# Nanobody design against a Pseudomonadota STAS domain-containing protein

Target sequence: MRLASHLDLGAAAPLLAEFKRARRQPIEVDASAVERIGGLCLQALLAAEATWRADSVPFRIVQPSQSFVEALRLAGAESILMPEATQ

Starting nanobody, numbered sequentially along the chain: QVQLVESGGGLVQAGGSLRLSCAASGATSSIASMTWFRQAPGKEREFVAAVFLRSGSITYLPSVKGRFTISRDNAKNTVYLQMSSLKPEDTAVYYCGGLVYDPDTGTVKDTYWGQGTQVTVSS

The two are predicted to dock like this:
């Protein structure tokens, strides 16, 4: 699943719909193209991670851009969304 | 457009081995992952093992790690689950699942499920 470069307010509903389609399947979320992420899309990622964890199905962010990692760090979400990267 | 067919299930004694196959057909170039799940009677469907075909990443359910090995044959569009040191607790219907991406956008397009193959481990 590849994230768009601009994860703004208008991207949140499509992003949630993709997670709904993929539910109960292991997922790798490719964040390589991400240049910006807004608070609503960040909440969508956090909600998806929580759903996959509750289903006991793997959820992983892969190939994160520097902008994506920095946004997660500023929001305090890196340890939740990318626990392997904080080892 | 993608069909998944499981095979290789059967009856085996505890401590034995079994190899499951999941053959994919149709628009297989769009498949992003192939995953094994299992469902025992009266229990929820449980993740067992996955391979992500683009990255090559492999993940296992902790309770099967070291006993089960997922592998693939790209030429046959087939994923295998080699099960060893089988226990009665491994008795379940084993399902193959897959994610399909849109090749142009990389967005999630669809999911597919096989019909399942029965594995029974007797004590």
């Amino acid at each position: 699943m590849r994230l768009a470069s601009h994860l703004d307010l208008g991207a949140a509903a499509p992003l949630l719909a993709e997670f709904k389609r993929a539910r109960r399947q292991p997922i790798e979320v490719d964040a390589s193209a991400v240049e910006r992420i807004g608070g609503l899309c960040l909440q969508a990622l956090l909600a998806a991670e929580a759903t996959w964890r509750a289903d006991s199905v793997p959820f992983r962010i892969v190939q994160p851009s520097q902008s994506f990692v920095e946004a997660l760090r500023l929001a305090g979400a890196e340890s939740i969304l990318m626990p392997e990267a904080t080892q | 457009q993608v069909q998944l067919v499981e095979s290789g299930g059967g009856l085996v004694q505890a401590g034995g081995s079994l190899r499951l196959s999941c053959a994919a057909s149709g628009a297989t170039s769009s498949i992003a992952s192939m995953t094994w799940f299992r469902q025992a009677p009266g229990k929820e469907r449980e993740f067992v093992a996955a391979v992500f075909l683009r990255s090559g990443s492999i993940t296992y359910l902790p309770s099967v790690k070291g006993r089960f090995t997922i592998s693939r044959d790209n030429a046959k569009n087939t994923v295998y689950l080699q099960m060893s040191s089988l226990k009665p607790e491994d008795t379940a219907v084993y399902y193959c699942g897959g994610l399909v991406y849109d090749p142009d956008t990389g967005t999630v397009k669809d999911t597919y499920w096989g019909q399942g193959t029965q594995v029974t481990v007797s004590s």

Every structure here, and every gain, loss or tie in binding, is a computational estimate rather than a measurement.

## 1. S33N

Scoring S33N suggests essentially unchanged binding to the target. In CDR1, S33 only grazes the target's P26, whereas the longer asparagine forms a hydrogen bond to its backbone. The new bond brings no clear gain, perhaps because it only repays the cost of taking the amide out of water. The starting sequence remains the working design.

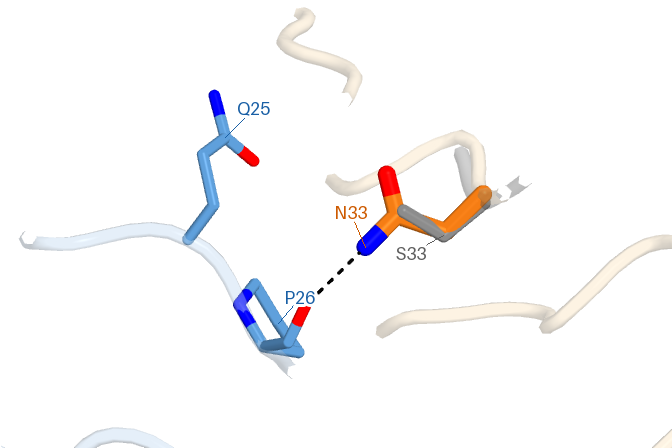
S33N beside target Q25 and P26, with the old side chain in gray, the new one in orange and target residues in blue. Each close-up shows one of several predicted models, with close polar atoms joined by dashes; some don't hold up in repeat predictions, and the text doesn't count them.

## 2. T35V and V108R

T35V with V108R is likely to be highly detrimental to binding, relative to the working design. T35 in CDR1 rests against target P26. V108 in CDR3 packs against target M1, R21 and A22, and its backbone hydrogen-bonds to E18 and R21. The variant cannot be placed reliably on the target and is dropped. A long, charged arginine may fit the valine's site poorly, but the loss of the T35 hydroxyl could also matter.

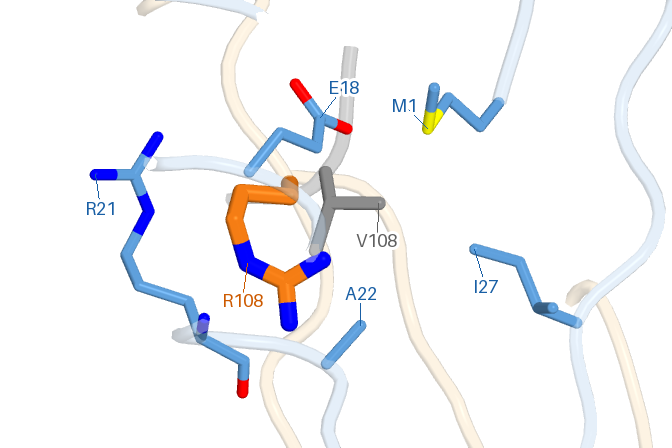
V108R with target M1, E18, R21, A22 and I27.

## 3. T35G

With T35G, the predicted association with the target deteriorates. Threonine lies against the ring of target P26, while glycine has no side chain and keeps no consistent contact. The likely cost is a gap beside the proline, so T35 stays.

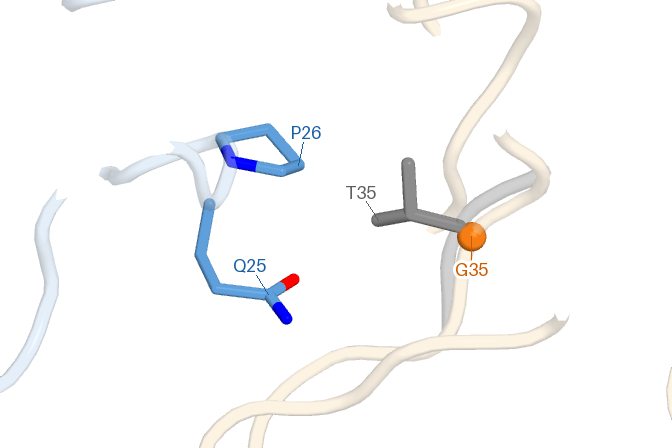
T35G near target Q25 and P26.

## 4. F52G and S55D

F52G with S55D appears severely detrimental to predicted binding. In CDR2, F52 covers target P26, I27 and E28, and S55 hydrogen-bonds to E28. The variant has no dependable binding pose and is discarded. Either mutation could be responsible: glycine removes a broad packing surface, and aspartate puts a negative charge where serine paired with a glutamate.

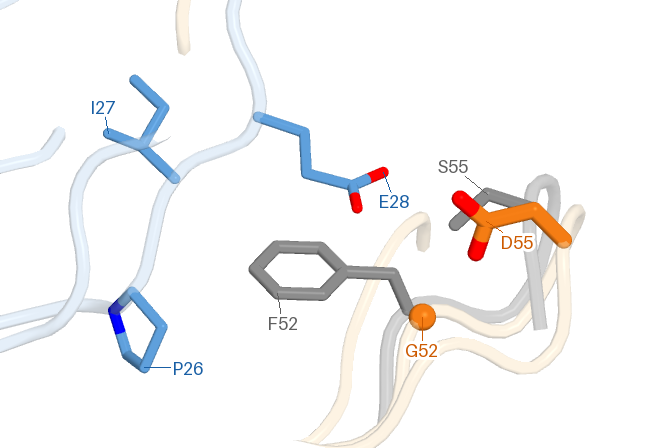
F52G and S55D laid onto the earlier design's pose, with target P26, I27 and E28.

## 5. G97Y

The short version for G97Y: likely much worse binding. G97, at the base of CDR3, makes only glancing contact with target Q25. With tyrosine there, the modelled complex becomes uncertain, possibly because the ring finds no room or displaces CDR3. The glycine is retained.

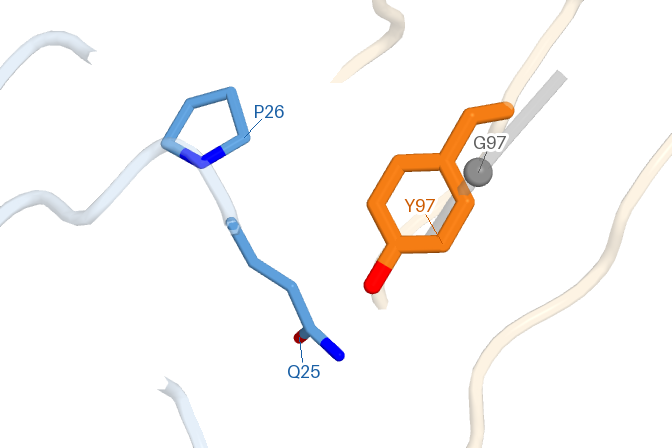
G97Y near target Q25 and P26.

## 6. S33Y

Scoring S33Y suggests far poorer binding to the target. The serine's marginal contact with target P26 gives way to a model with no trustworthy placement. Since asparagine is tolerated here, the position probably has room for a modest side chain but not for a large ring. The working design keeps S33.

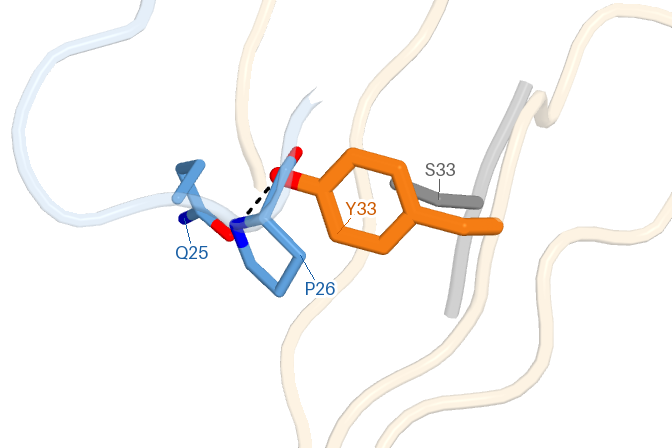
S33Y near target Q25 and P26.

## 7. F52M and S57T

Against the working design, F52M with S57T is likely detrimental to binding. Methionine still reaches target P26, I27 and E28, though a flexible chain may cover them less well than a flat ring. In CDR2, T57 loses the hydrogen bond that S57 makes to target E28 and merely brushes E28 and R60.

Elsewhere, binder V108 gains contact with target E18, but framework F37 loses Q25, and framework R45 comes near the like-charged target R24. Neither mutation can be blamed alone, and neither is kept.

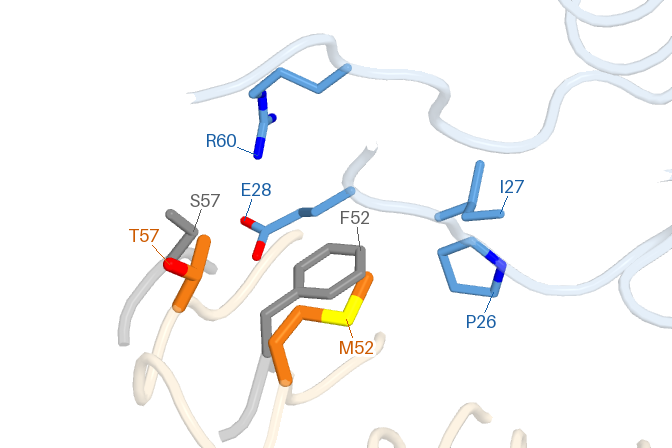
F52M and S57T with target P26, I27, E28 and R60.

## 8. F52L and G98A

With F52L and G98A, the modelled association deteriorates sharply. Leucine retains contact with target E28 but lets go of P26 and I27. In CDR3, A98 skims target Q25 much as glycine does. Binder S57 loses its bond to E28 and F37 its packing against Q25, while T35 gains a bond to Q25 and V108 a contact with E18. Reduced coverage at position 52 looks the likelier cause, although this pair does not isolate it. Both mutations are set aside.

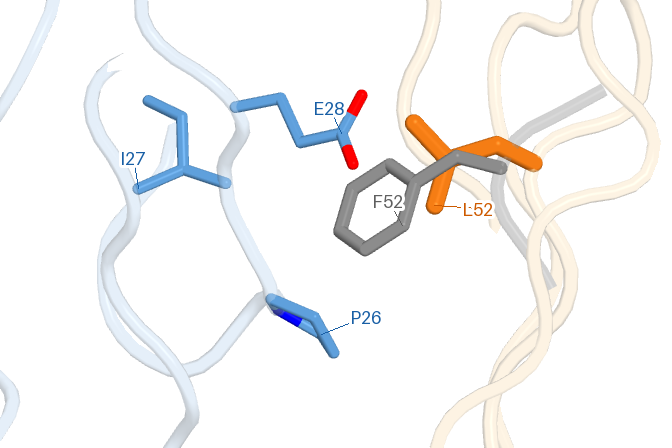
F52L with target P26, I27 and E28.

## 9. Y101V

Y101V appears beneficial to predicted binding. Y101 in CDR3 packs against target M1 and hydrogen-bonds to its backbone. Valine gives up that bond and hardly reaches M1, while binder V108 gains packing against target E18. The smaller residue may let the loop settle more comfortably, though the contacts alone do not explain the gain. Y101V enters the working design.

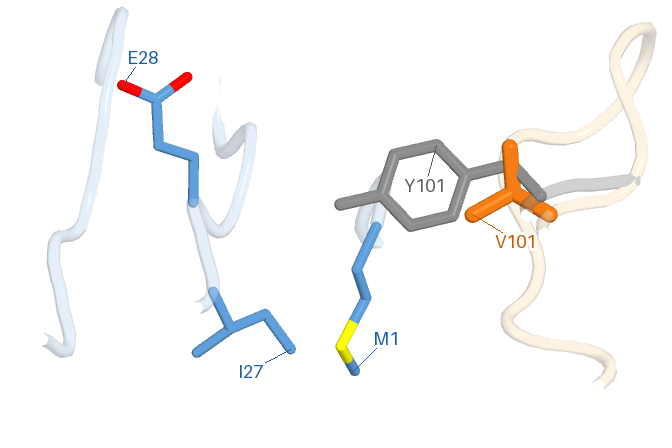
Y101V with target M1, I27 and E28.

## 10. S57D and D104L

The short version for S57D with D104L: likely worse binding. D57 forms a salt bridge with target R60, but trades serine's hydrogen bond to E28 for a close approach of two negative charges. In CDR3, L104 keeps the backbone hydrogen bond to target R2, an interaction that does not need the aspartate side chain. Repulsion from E28 may outweigh the salt bridge, though exposing a leucine could also cost something. The pair is not adopted.

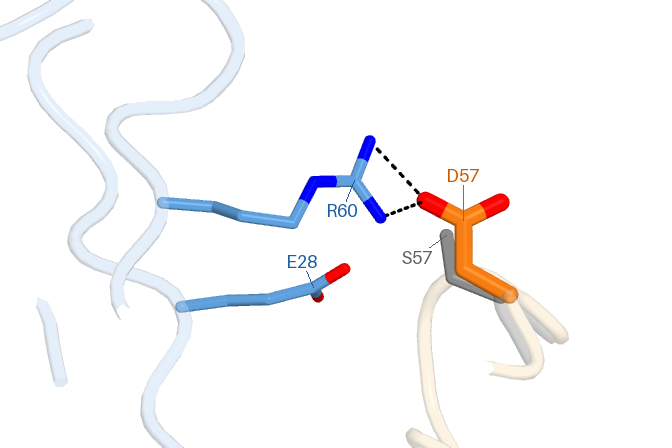
S57D with target E28 and R60.

## 11. F52Y and S55E

Scoring F52Y with S55E suggests much poorer binding. No convincing pose replaces the one in which F52 covers target P26 to E28 and S55 bonds to E28. Tyrosine preserves the ring but adds a hydroxyl that needs space and a partner. Glutamate, like aspartate before it, would face the target's own negative charge. The two effects cannot be separated, and the working design is unchanged.

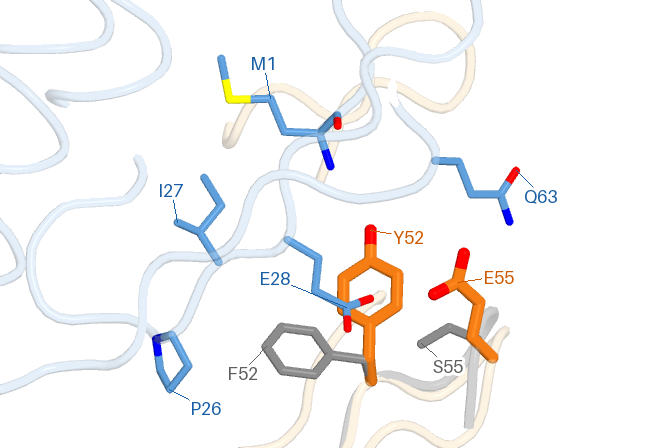
F52Y and S55E laid onto the earlier design's pose, with target M1, P26, I27, E28 and Q63.

## 12. G98F and L99I

G98F with L99I is likely beneficial for binding, relative to the working design. Where G98 only skims target Q25, F98 hydrogen-bonds to it through the backbone. I99 keeps the leucine's packing against Q25 but not against A22. Binder Y112 adds another backbone bond to Q25, and framework W113 gains packing against target R24, while V108 loses packing against R21 and T111 against Q25.

The new bonds use the binder's main chain, which suggests that the pair reseats the base of CDR3 against the target loop. Both mutations join the working design, and the credit is shared.

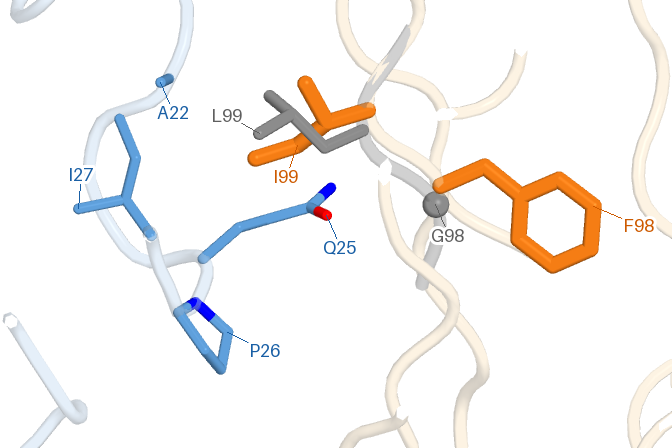
L99I and G98F with target A22, Q25, P26 and I27.

## 13. A50G and V108I

With A50G and V108I, the predicted association weakens. Glycine removes the CDR2 methyl group that touches target P26. I108 keeps the backbone bonds to target E18 and R21 and the packing against M1, but exchanges packing against E18 and A22 for I27. Binder S57 switches its hydrogen bond from E28 to R60. Uncovering P26 would echo T35G, but the larger isoleucine may contribute too. A50 and V108 stay.

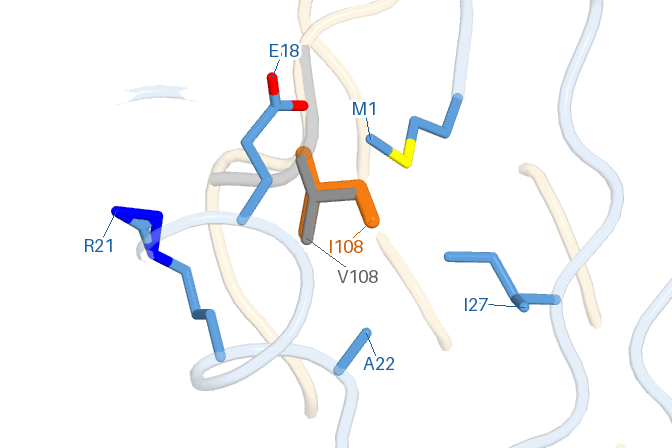
V108I with target M1, E18, R21, A22 and I27.

## 14. T107V and T111A

T107V with T111A, both in CDR3, appears beneficial to predicted binding. Valine has threonine's shape without the hydroxyl and keeps the packing against target E18. A111 gives up a hydrogen bond to the backbone of target R21 and packing against A22, and only lightly touches R21 and Q25. Binder I99 gains contact with A22 as V108 loses it, and T105 loses its backbone bond to target R2.

Shedding two hydroxyls may make the loop cheaper to bury against the target helix, but the contacts offer no clear explanation. Both mutations pass into the working design.

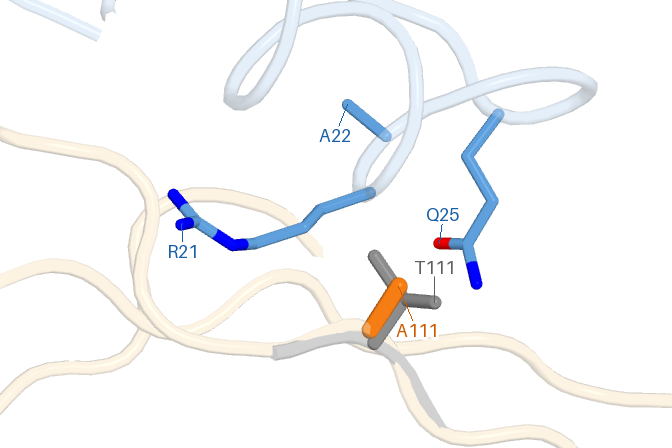
T111A with target R21, A22 and Q25.

## 15. I99A and V101I

The short version for I99A with V101I: likely far worse binding. Alanine loses the isoleucine's packing against target A22 and Q25, and I101 does not sustain even the valine's faint contact with M1. Binder F37 and F98 also lose their interactions with Q25. Contacts regained by T105 with R2, V108 with A22 and A111 with Q25 do not compensate. Truncating I99 plausibly loosens the grip on Q25, although V101I is not tested separately. Neither is carried forward.

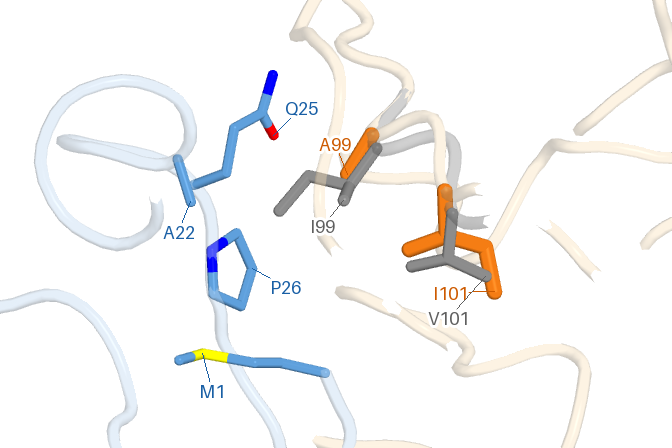
I99A and V101I with target M1, A22, Q25 and P26.

## 16. R54Y and V108W

Scoring R54Y with V108W suggests a steep drop in binding. R54 in CDR2 lies near the like-charged target R2, so tyrosine might relieve a repulsion. Tryptophan, however, is far bulkier than V108, which sits against target M1 and E18. The variant finds no reliable pose and is rejected. Crowding at 108 would fit the arginine and isoleucine results, though each of those also involves a second mutation.

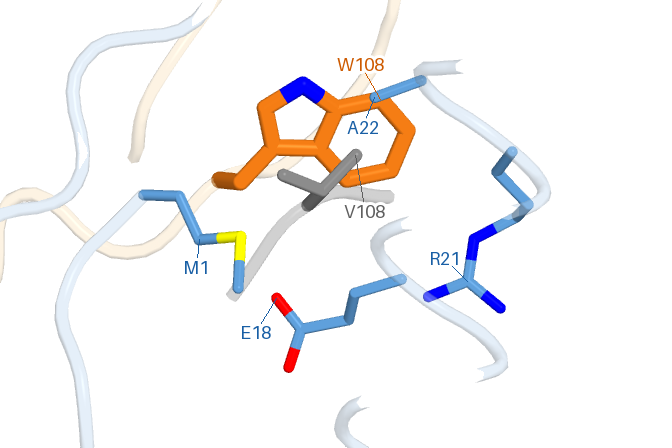
V108W with target M1, E18, R21 and A22.

## 17. F52L

F52L alone is likely to be strongly detrimental to binding, relative to the working design. Without the ring across target P26, I27 and E28, the model no longer places the binder with confidence. This isolates position 52 and supports the reading of design 8: hydrophobicity seems insufficient without phenylalanine's size and flat shape. F52 is retained.

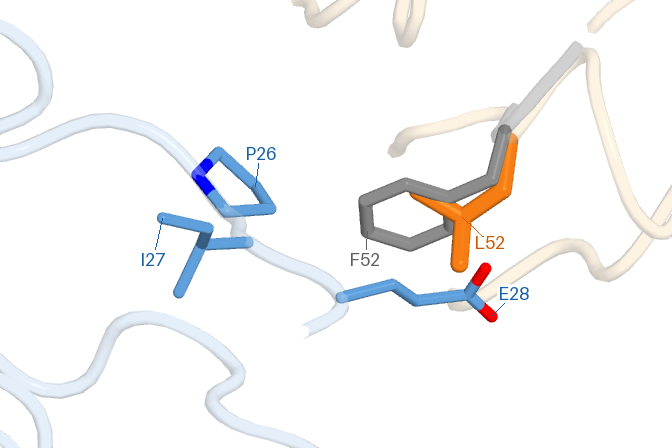
F52L laid onto the earlier design's pose, with target P26, I27 and E28.

## The resulting design

The best overall is design 14, which carries G98F, L99I, Y101V, T107V and T111A, all in CDR3. It is predicted to bind far better than the starting nanobody, with a confidently modelled interface.

Its sequence: QVQLVESGGGLVQAGGSLRLSCAASGATSSIASMTWFRQAPGKEREFVAAVFLRSGSITYLPSVKGRFTISRDNAKNTVYLQMSSLKPEDTAVYYCGFIVVDPDTGVVKDAYWGQGTQVTVSS

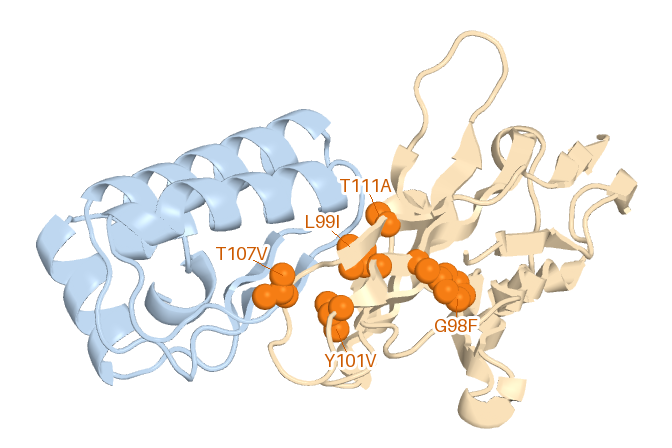
The whole final complex, with the target in pale blue, the binder in pale orange and side chains that differ from the start as orange spheres.

## What this target wants

The predictions favor close packing around the target's R24 to P26 loop. Binder T35, F37, F47, A50 and F52 surround P26, and they favor phenylalanine at 52 and small side chains, rather than glycine, at 35 and 50. Target Q25 is held by the side chains of binder F37, I99 and W113 and the backbones of F98 and Y112. The favored combination at 98 and 99 is an aromatic residue followed by a branched aliphatic one.

Toward target E28, the predictions favor neutral serines at binder positions 55 and 57. Every design with an acid at either position fares worse, even with a salt bridge to R60, although each carries a second mutation.

Further along CDR3, the backbones of D104 and G106 bond to target R2, and that of V108 to E18 and R21. Compact nonpolar side chains are favored here: valine at 101, 107 and 108, and alanine at 111. An extra hydrogen bond is no guarantee of a predicted gain, and some can be given up. The models argue against tyrosine at 33 or 97 and leucine at 52, and, less directly, against enlarging V108 or truncating I99.